Binding an aromatic surface on a Ferroplasma zinc ribbon protein

A surface rich in tyrosine poses a mixed chemical problem: each ring offers a nonpolar face to cover, yet ends in a hydroxyl that needs water or another hydrogen-bond partner. The ChsH2 rubredoxin-like zinc ribbon domain-containing protein from Ferroplasma presents such a surface, spread over strands, loops and a helical stretch and interspersed with basic side chains. Its partner here is a 63-residue minibinder with three helices. All structures and changes in binding described are computed, not measured.

Target sequence: MKLDEIYEEYNKHFSIGILPYTKCMNCGKVYYYPRDSCPVCGKGDLKIMQSTGHGTVYSYTKFNNGFYGIISFSEGFRAYMDISGNNPGIGMEVEIKFKKIKDNLLPYAELR

Starting binder: MKFSPEKFAELMDKALKKYPEEFGGYFSEKEREELVKKQVKVALENGGKVEAEFMEEFKDILQ

Predicted starting complex, target first:
């Protein structure tokens, strides 16, 4: 699968409220940011997976009346995104929701 | 990978510019500089291990 096709699949998942991630079928590495080869083993046998959208706050900072940071997902990958809610803390549980920014649906982490 | 505040700042800035949708937002140049600076400060306060591990996932697509 070419890189632009992977981005297109990610955007399709966003549009239906699903957080995608990628799994390397050769070595089992899971990761979020689109690639056409595995970041660990370099093989091209990659599968786009659907996340449950459950994670925990791994790192965050306050910025622009909001919060941004790294979410660690139960599937074993991490992603950076905005965090919605009051007073996030490391280890707090989040659920991924989607909001329209410009003409796109984008994921954000809602504190549970 | 050992945490380098300078390398982390460079990678975060590139990521926010190149992949705004995947990094959860659209930021002006000034906003991006401020966000990266704040995230670097948090990383330094926590020893930078979390952020170094996170950088490994995307560093080569941003080089």
């Amino acid at each position: 699968m070419k890189l632009d096709e992977i981005y297109e699949e990610y955007n399709k998942h966003f549009s239906i409220g699903i957080l995608p991630y990628t799994k390397c079928m050769n070595c089992g590495k899971v990761y979020y940011y689109p690639r056409d080869s595995c970041p660990v083993c370099g093989k091209g046998d990659l599968k786009i997976m659907q996340s449950t959208g459950h994670g925990t706050v791994y790192s965050y900072t306050k910025f622009n009346n909001g919060f941004y940071g790294i979410i660690s997902f139960s599937e074993g990958f991490r992603a950076y995104m905005d965090i919605s809610g009051n007073n996030p803390g490391i280890g707090m549980e989040v659920e991924i929701k989607f909001k329209k920014i410009k003409d796109n649906l984008l994921p954000y982490a809602e504190l549970r | 990978m050992k945490f380098s505040p300078e390398k982390f700042a460079e990678l975060m800035d590139k990521a926010l510019k190149k992949y705004p949708e995947e990094f959860g937002g659209y930021f002006s140049e000034k906003e991006r500089e401020e966000l990266v600076k704040k995230q670097v400060k948090v990383a330094l306060e926590n020893g930078g291990k979390v952020e170094a591990e996170f950088m490994e996932e995307f560093k080569d697509i941003l080089q």

1. Binder Tyr26 goes to Phe and Leu35 to Tyr. Tyr26, in the loop after helix 1, lies against target Ile101 and Lys102; Leu35, in helix 2, meets target Phe63 and Tyr68. As a result of the pair, much predicted affinity is lost. No reliable bound arrangement emerges, so contacts cannot explain the loss, and the starting design stays.

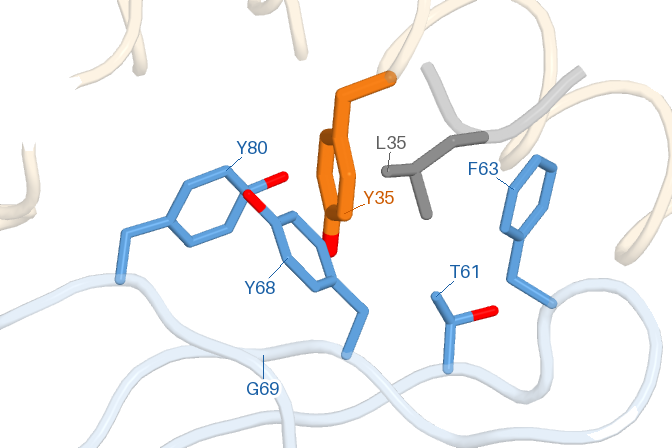
Leu35 to Tyr, with the old side chain gray, the new one orange, and target residues including Phe63 and Tyr68 blue. Dashes in these pictures mark polar contacts in a single prediction; the discussion ignores those that don't recur across predictions.

2. Glu21 goes to Lys in the loop and Ile61 to Leu in helix 3. The old residues touch target Leu106 and Arg35, respectively. Benchmarked against the starting design, the variant ranks higher for predicted binding, and both substitutions are kept. Lys21 retains Leu106 and adds a hydrogen bond to target Asn104, while Leu61 has no persistent partner. The new bond may supply the gain, though neither change is tested alone.

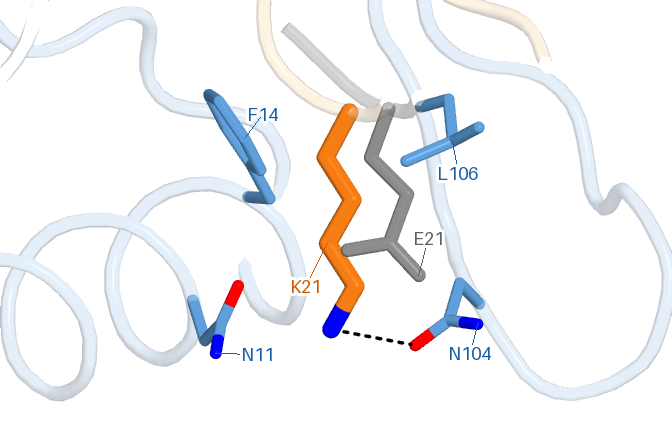
Glu21 to Lys beside target Asn11, Phe14, Asn104 and Leu106.

3. In helix 3, Glu51 goes to Asn and Glu57 to Trp. Glu51 hydrogen-bonds to target Ser59, and Glu57 has a backbone hydrogen bond to target Arg35. I'd call the pair a heavy loser for predicted binding. Asn51 disengages, while Trp57 covers target Tyr33, Ile70, Arg78, Ala79 and Tyr80. Binder Phe54 loses Tyr33, suggesting that the indole competes for surface already occupied.

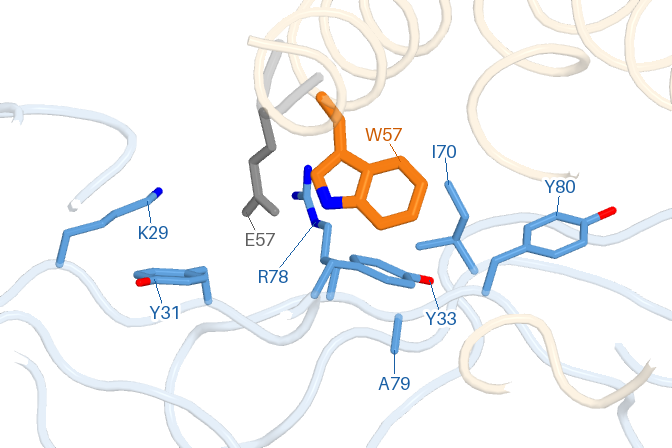
Glu57 to Trp among target Tyr33, Ile70, Arg78 and Tyr80.

4. In helix 2, Gln39 goes to Phe and Val42 to Glu. Gln39 hydrogen-bonds to target Ser59 and Tyr80, and Val42 rests on target Thr61. If you make both substitutions, predicted binding goes up, giving a new best design so far. Phe39 nestles among target Thr61, Tyr68, Ile70 and Tyr80, and Glu42 bonds to Ser59, which binder Glu51 releases. The pair plausibly divides the work, a ring covering nonpolar surface while a carboxylate satisfies the serine hydroxyl.

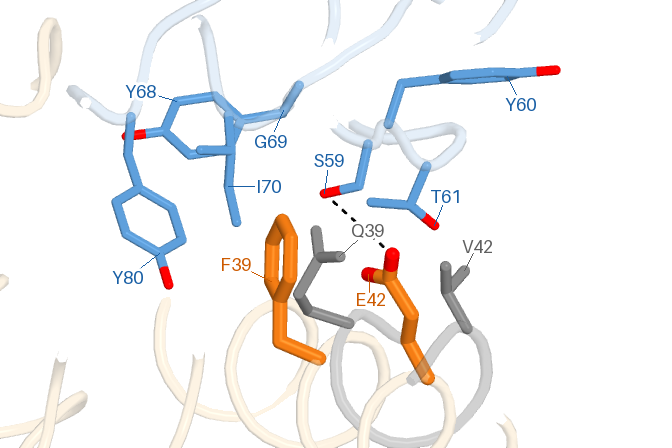
Gln39 to Phe and Val42 to Glu near target Ser59, Thr61, Tyr68 and Tyr80.

5. In the loop, Glu22 goes to Met and Gly24 to Asn. Glu22 contacts target Phe14, Tyr32, Tyr33 and Pro34, with a backbone hydrogen bond to Tyr32; Gly24 grazes target Asp82, Ile101, Leu106 and Pro107. The result is a large loss of computed affinity. Met22 additionally reaches target Tyr7 and Tyr10, and Asn24 engages target Met81 and the Pro107 backbone, but binder Tyr19 loses Tyr33 and Pro34. Replacing a flexible glycine may strain the loop.

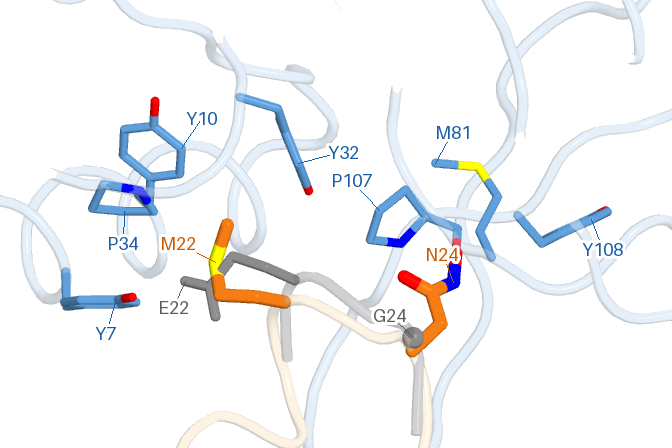
Glu22 to Met and Gly24 to Asn with target Tyr7, Tyr10, Met81 and Pro107.

6. Leu35 goes to Gln and, in helix 3, Val50 to Ile. Leu35 spans target Phe63 and Tyr68, and Val50 touches target Tyr58. Against the best design so far, this variant ranks far lower for predicted binding. Gln35 keeps only Phe63, and Ile50 merely brushes target Ser59 and Ile70. A polar amide probably covers aromatic rings less well than leucine, although the lost Tyr58 contact could matter too.

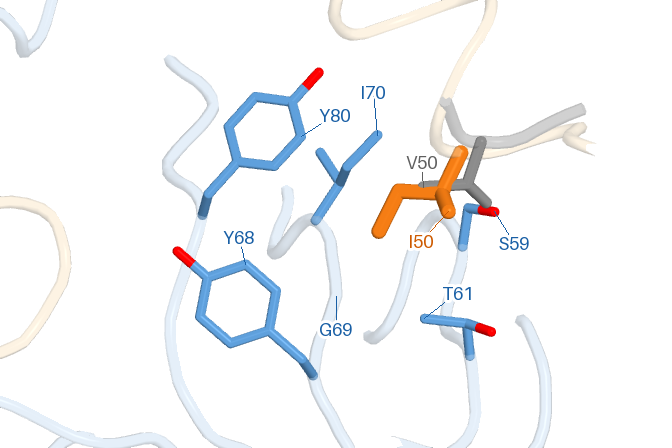
Val50 to Ile near target Ser59 and Ile70, with the old binder overlaid on the new pose.

7. Tyr26 goes to Val and Leu35 to Tyr. Tyr26 lies along target Ile101, Lys102 and Leu106 and hydrogen-bonds to Asn104; Leu35 sits on target Phe63 and Tyr68. I'd call this combination a loser by a wide margin in modelled binding. Tyr35 keeps both aromatic partners, but Val26 makes no lasting contact and the binder shifts. Valine is probably too short to replace the ring, though Tyr35 may share the blame.

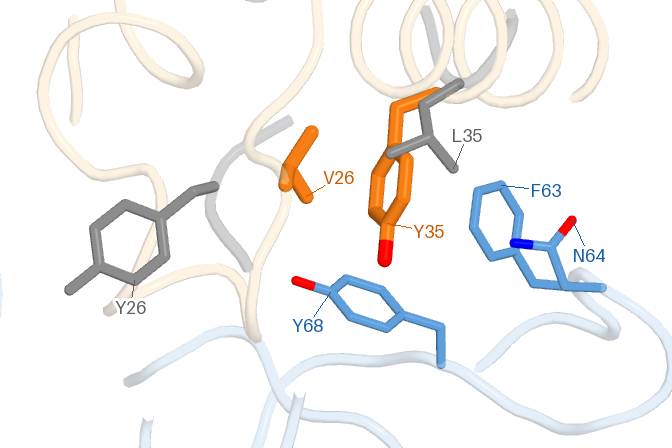
Leu35 to Tyr and Tyr26 to Val with target Phe63, Asn64 and Tyr68, the old binder overlaid on the new pose.

8. Tyr19 goes to Ser in the loop and Glu34 to Ile in helix 2. Tyr19 touches target Tyr7, Tyr33 and Pro34 and bonds to the proline's backbone; Glu34 leans on target Phe63. If you make these changes, expected binding goes down sharply. Ile34 retains Phe63, whereas Ser19 only skims Tyr7, and binder Glu22 loses its bond to target Tyr32. Removing the ring may leave the loop poorly supported.

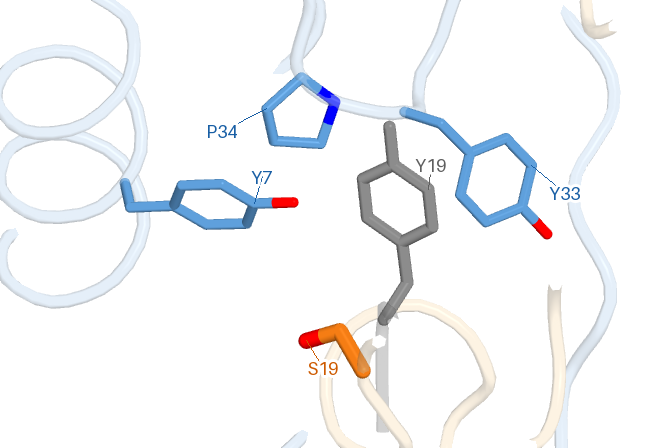
Tyr19 to Ser beside target Tyr7, Tyr33 and Pro34.

9. Met12, which reaches from helix 1 to target Tyr80, goes to Phe. As a result of this single substitution, a great deal of predicted affinity is lost. Phe12 touches target Thr61 and Tyr68 as well as Tyr80, but the binder moves and its Tyr19 leaves target Tyr33 and Pro34. A rigid ring may crowd the patch that binder Phe39 already fills, where flexible methionine can adapt.

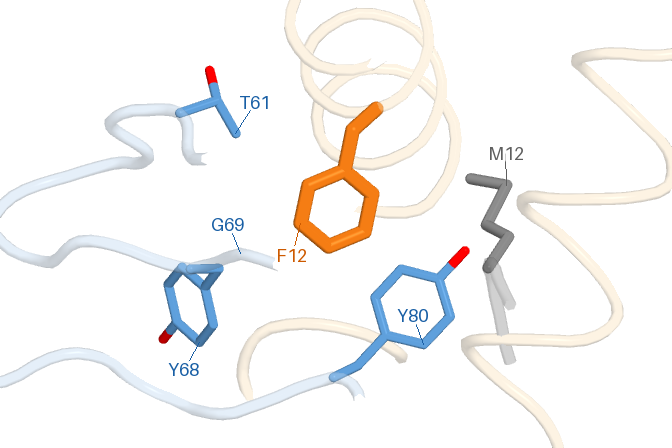
Met12 to Phe near target Thr61, Tyr68 and Tyr80, with the old binder superimposed on the new pose.

10. Glu42 goes to Tyr and, in helix 3, Phe58 to Asp. Glu42 hydrogen-bonds to target Ser59, and Phe58 presses against target Tyr33. Benchmarked against the best design so far, the variant ranks much lower for computed binding. Its placement is too uncertain to assign contacts. Disturbing the serine bond and putting a charge against an aromatic ring are both possible costs.

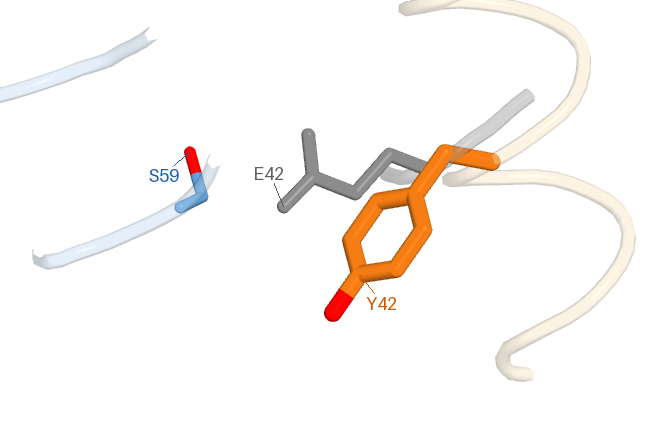
Glu42 to Tyr beside target Ser59, with the variant placed in the earlier design's pose.

11. Glu22 goes to Phe and Leu35 to Tyr. Glu22 adjoins target Phe14 and the Tyr32 to Pro34 stretch; Leu35 covers target Phe63 and Tyr68. On the prediction, I'd call the pair a severe loser. Phe22 adds target Tyr7 and Tyr10, and Tyr35 hydrogen-bonds to target Tyr80, yet binder Phe39 loses target Tyr68 and Ile70. Every variant so far containing Tyr35 fares badly, which suggests crowding without isolating it.

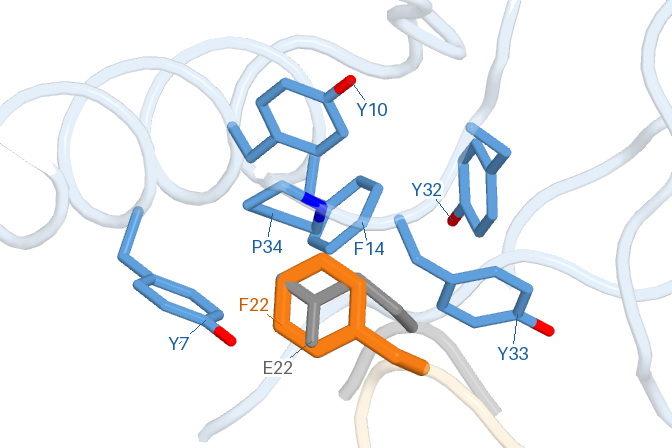
Glu22 to Phe among target Tyr7, Tyr10, Phe14 and Tyr33.

12. Glu22 goes to Asp and its loop neighbor Phe23 to Leu. Glu22 occupies the patch around target Phe14 and Pro34; Phe23 contacts target Tyr33 and Tyr80, with a backbone hydrogen bond to Tyr68. Make both substitutions and modelled binding falls steeply. Asp22 moves to target Met81 and Pro107, and Leu23 to target Tyr10, Phe14 and Pro34. The loop apparently rearranges, abandoning the site that Phe23 filled.

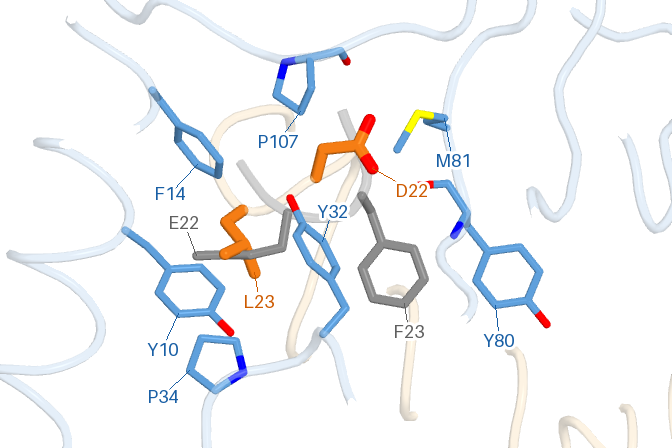
Glu22 to Asp and Phe23 to Leu with target Tyr10, Phe14, Met81 and Pro107.

13. Glu22, lying against target Phe14, Tyr32, Tyr33 and Pro34, goes to Leu. As a result, predicted affinity is gained, and Leu22 is carried forward. It gives up Tyr32 but adds target Tyr7 and Tyr10, while binder Tyr19 loses Tyr33 and Pro34. Leucine probably suits this aromatic cluster because it fills space without burying a charge. Met and Phe reach the same rings in steps 5 and 11, so those losses may reflect their shapes or their companion substitutions.

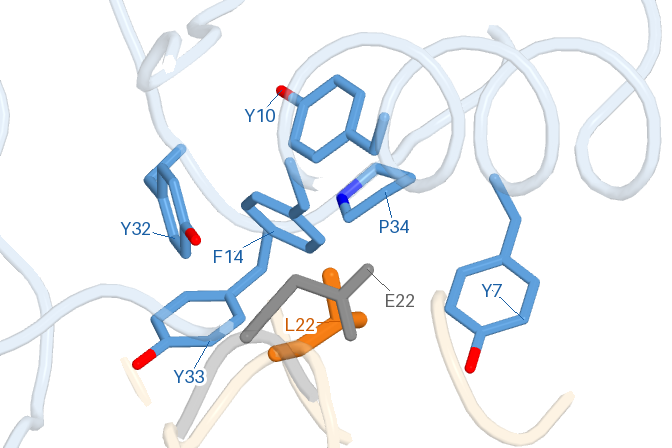
Glu22 to Leu among target Tyr7, Tyr10, Phe14, Tyr33 and Pro34.

14. Met12 goes to Lys and, in the loop, Gly25 to Met. Met12 rests on target Tyr80, while Gly25 scarcely reaches target Leu106. Compared with the best design so far, the variant ranks far lower for predicted binding. No dependable complex is obtained, so any cause is conjecture: lysine may bring charge into a nonpolar contact, or methionine may restrict the loop.

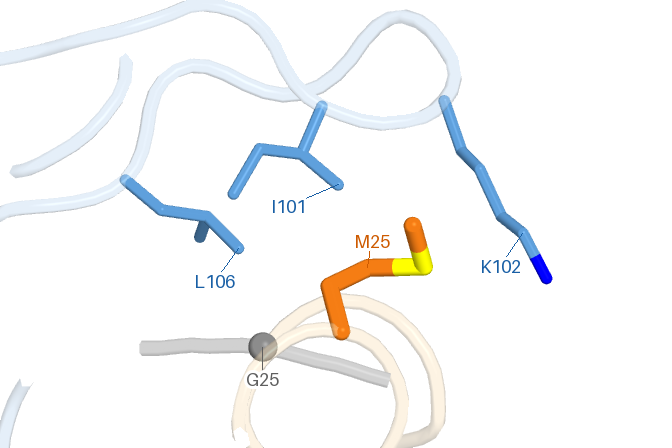
Gly25 to Met near target Ile101, Lys102 and Leu106, with the variant placed in the earlier pose.

15. Phe23 goes to Asp and Val50 to Phe. Phe23 sits against target Tyr33 and Tyr80, and Val50 against target Tyr58 and Arg78. I'd call this pair a major loser for computed binding. The binder's position is unresolved, leaving no contacts to interpret. A carboxylate is probably a poor replacement for a ring among tyrosines, and the bulk of Phe50 may add to the cost.

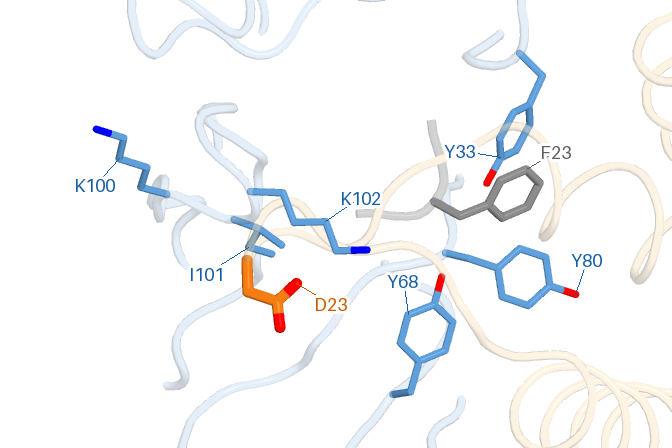
Phe23 to Asp near target Tyr33, Tyr68 and Tyr80, with the variant overlaid on the earlier pose.

16. Phe23 goes to Trp. The phenylalanine touches target Tyr33 and Tyr80 and has a backbone bond to target Tyr68. If you make this substitution, predicted binding goes down. Trp23 preserves all these interactions, so the contacts do not explain the decline. The larger indole may simply fit the space less well.

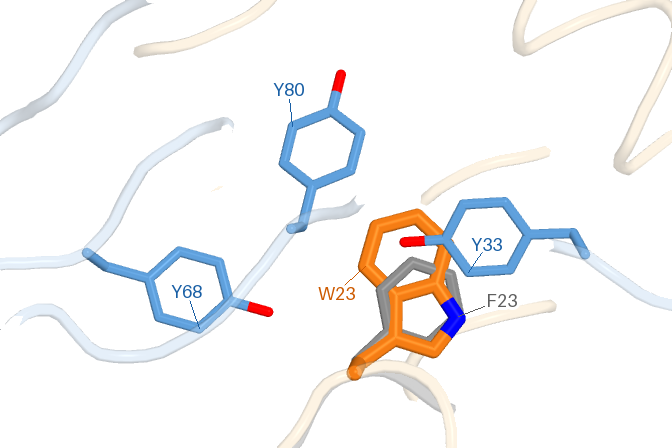
Phe23 to Trp beside target Tyr33, Tyr68 and Tyr80.

17. Phe27, in the loop, goes to His, and Leu35 to Ile. Both old residues lie against target Phe63 and Tyr68. As a result of the two changes, modelled affinity is greatly reduced. The new residues keep the same partners, leaving no obvious cause. Histidine's polarity or isoleucine's branching near the backbone could weaken the packing.

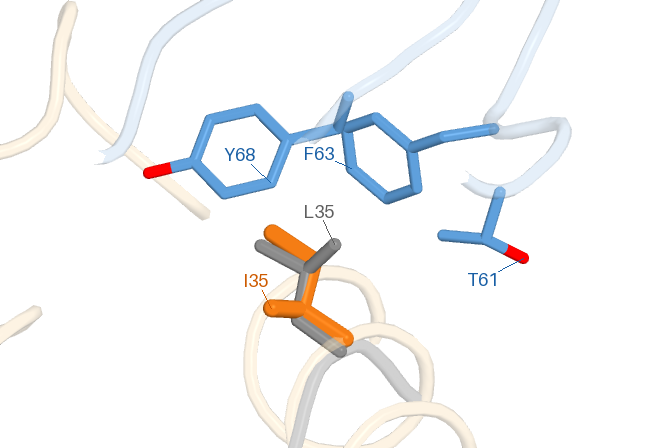
Leu35 to Ile beside target Thr61, Phe63 and Tyr68.

18. Phe8, in helix 1, goes to Asn, and Phe23 to Trp. Phe8 has only glancing contact with target Tyr80, whereas Phe23 engages both that ring and target Tyr33. Benchmarked against the best design so far, the variant ranks far lower for expected binding. Trp23 keeps its partners and Asn8 has none. The loss is larger than with Trp23 alone, so Phe8 appears to matter, perhaps by supporting the binder's own core.

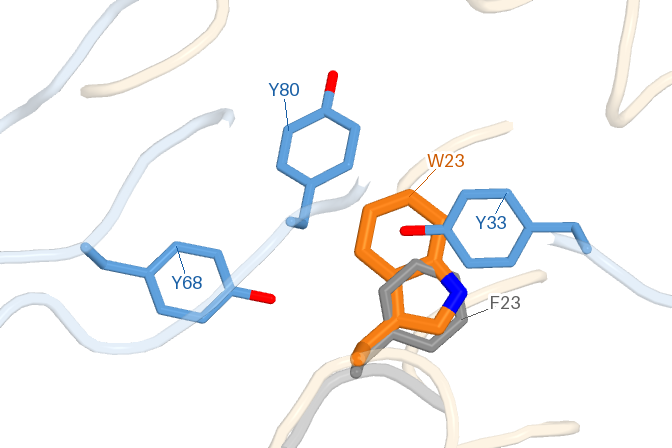
Phe23 to Trp with target Tyr33, Tyr68 and Tyr80.

19. Leu22 goes to Ile and Gly24 to Lys. Leu22 sits among target Tyr7, Tyr10, Phe14, Tyr33 and Pro34; Gly24 lightly touches target Asp82, Ile101, Leu106 and Pro107. I'd call the pair a heavy loser for predicted binding. No trustworthy arrangement is available to show why. As in step 5, losing the glycine may distort the loop, but isoleucine's shape could also contribute.

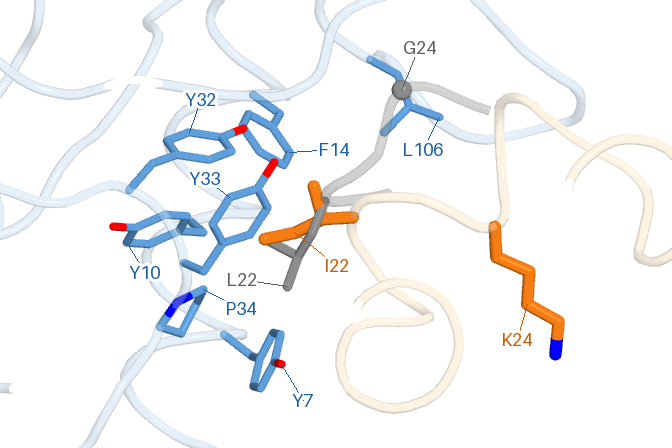
Leu22 to Ile and Gly24 to Lys near target Tyr7, Phe14, Tyr33 and Leu106, with the variant placed in the earlier pose.

The best design overall is that of step 13, which ranks far above the start for predicted binding and has a confidently modelled interface. It carries Glu21 to Lys, Glu22 to Leu, Gln39 to Phe, Val42 to Glu and Ile61 to Leu.

Final binder: MKFSPEKFAELMDKALKKYPKLFGGYFSEKEREELVKKFVKEALENGGKVEAEFMEEFKDLLQ

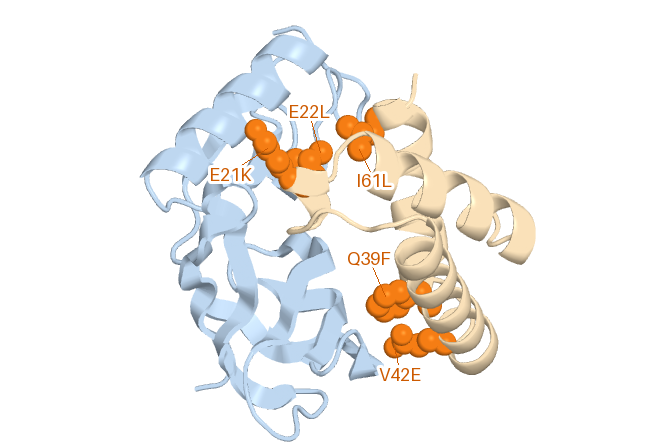
The final complex, with the target pale blue, the binder pale orange, and side chains that differ from the start as orange spheres.

The predictions favor a binder that covers the target's aromatic patches with nonpolar side chains of matching size. Leucine at binder position 22, facing target Tyr7, Tyr10 and Phe14, is the only gain traced to a single substitution. Around target Tyr33 and Tyr80, the favored design places Met12, Phe23, Phe39, Phe54 and Phe58, while its Phe27 and Leu35 cover target Phe63 and Tyr68. Binder Tyr19 and Tyr26 extend the loop's reach to target Tyr7 and Ile101. Polar residues complete the modelled interface: binder Lys21, Glu31 and Glu42 hydrogen-bond to target Asn104, Asn64 and Ser59, respectively, and binder Asp60 forms a salt bridge with target Arg35.

The predictions most directly disfavor extra bulk in the form of Phe at binder position 12 or Trp at 23. With less certainty, because the substitutions come in pairs, they argue against Trp at 57, against replacing Leu35 or the loop glycines, and against trading the binder's interface rings for small or polar side chains. Additional contacts alone are a poor guide, since several variants touch new target residues while displacing their own neighbors and rank lower in predicted binding.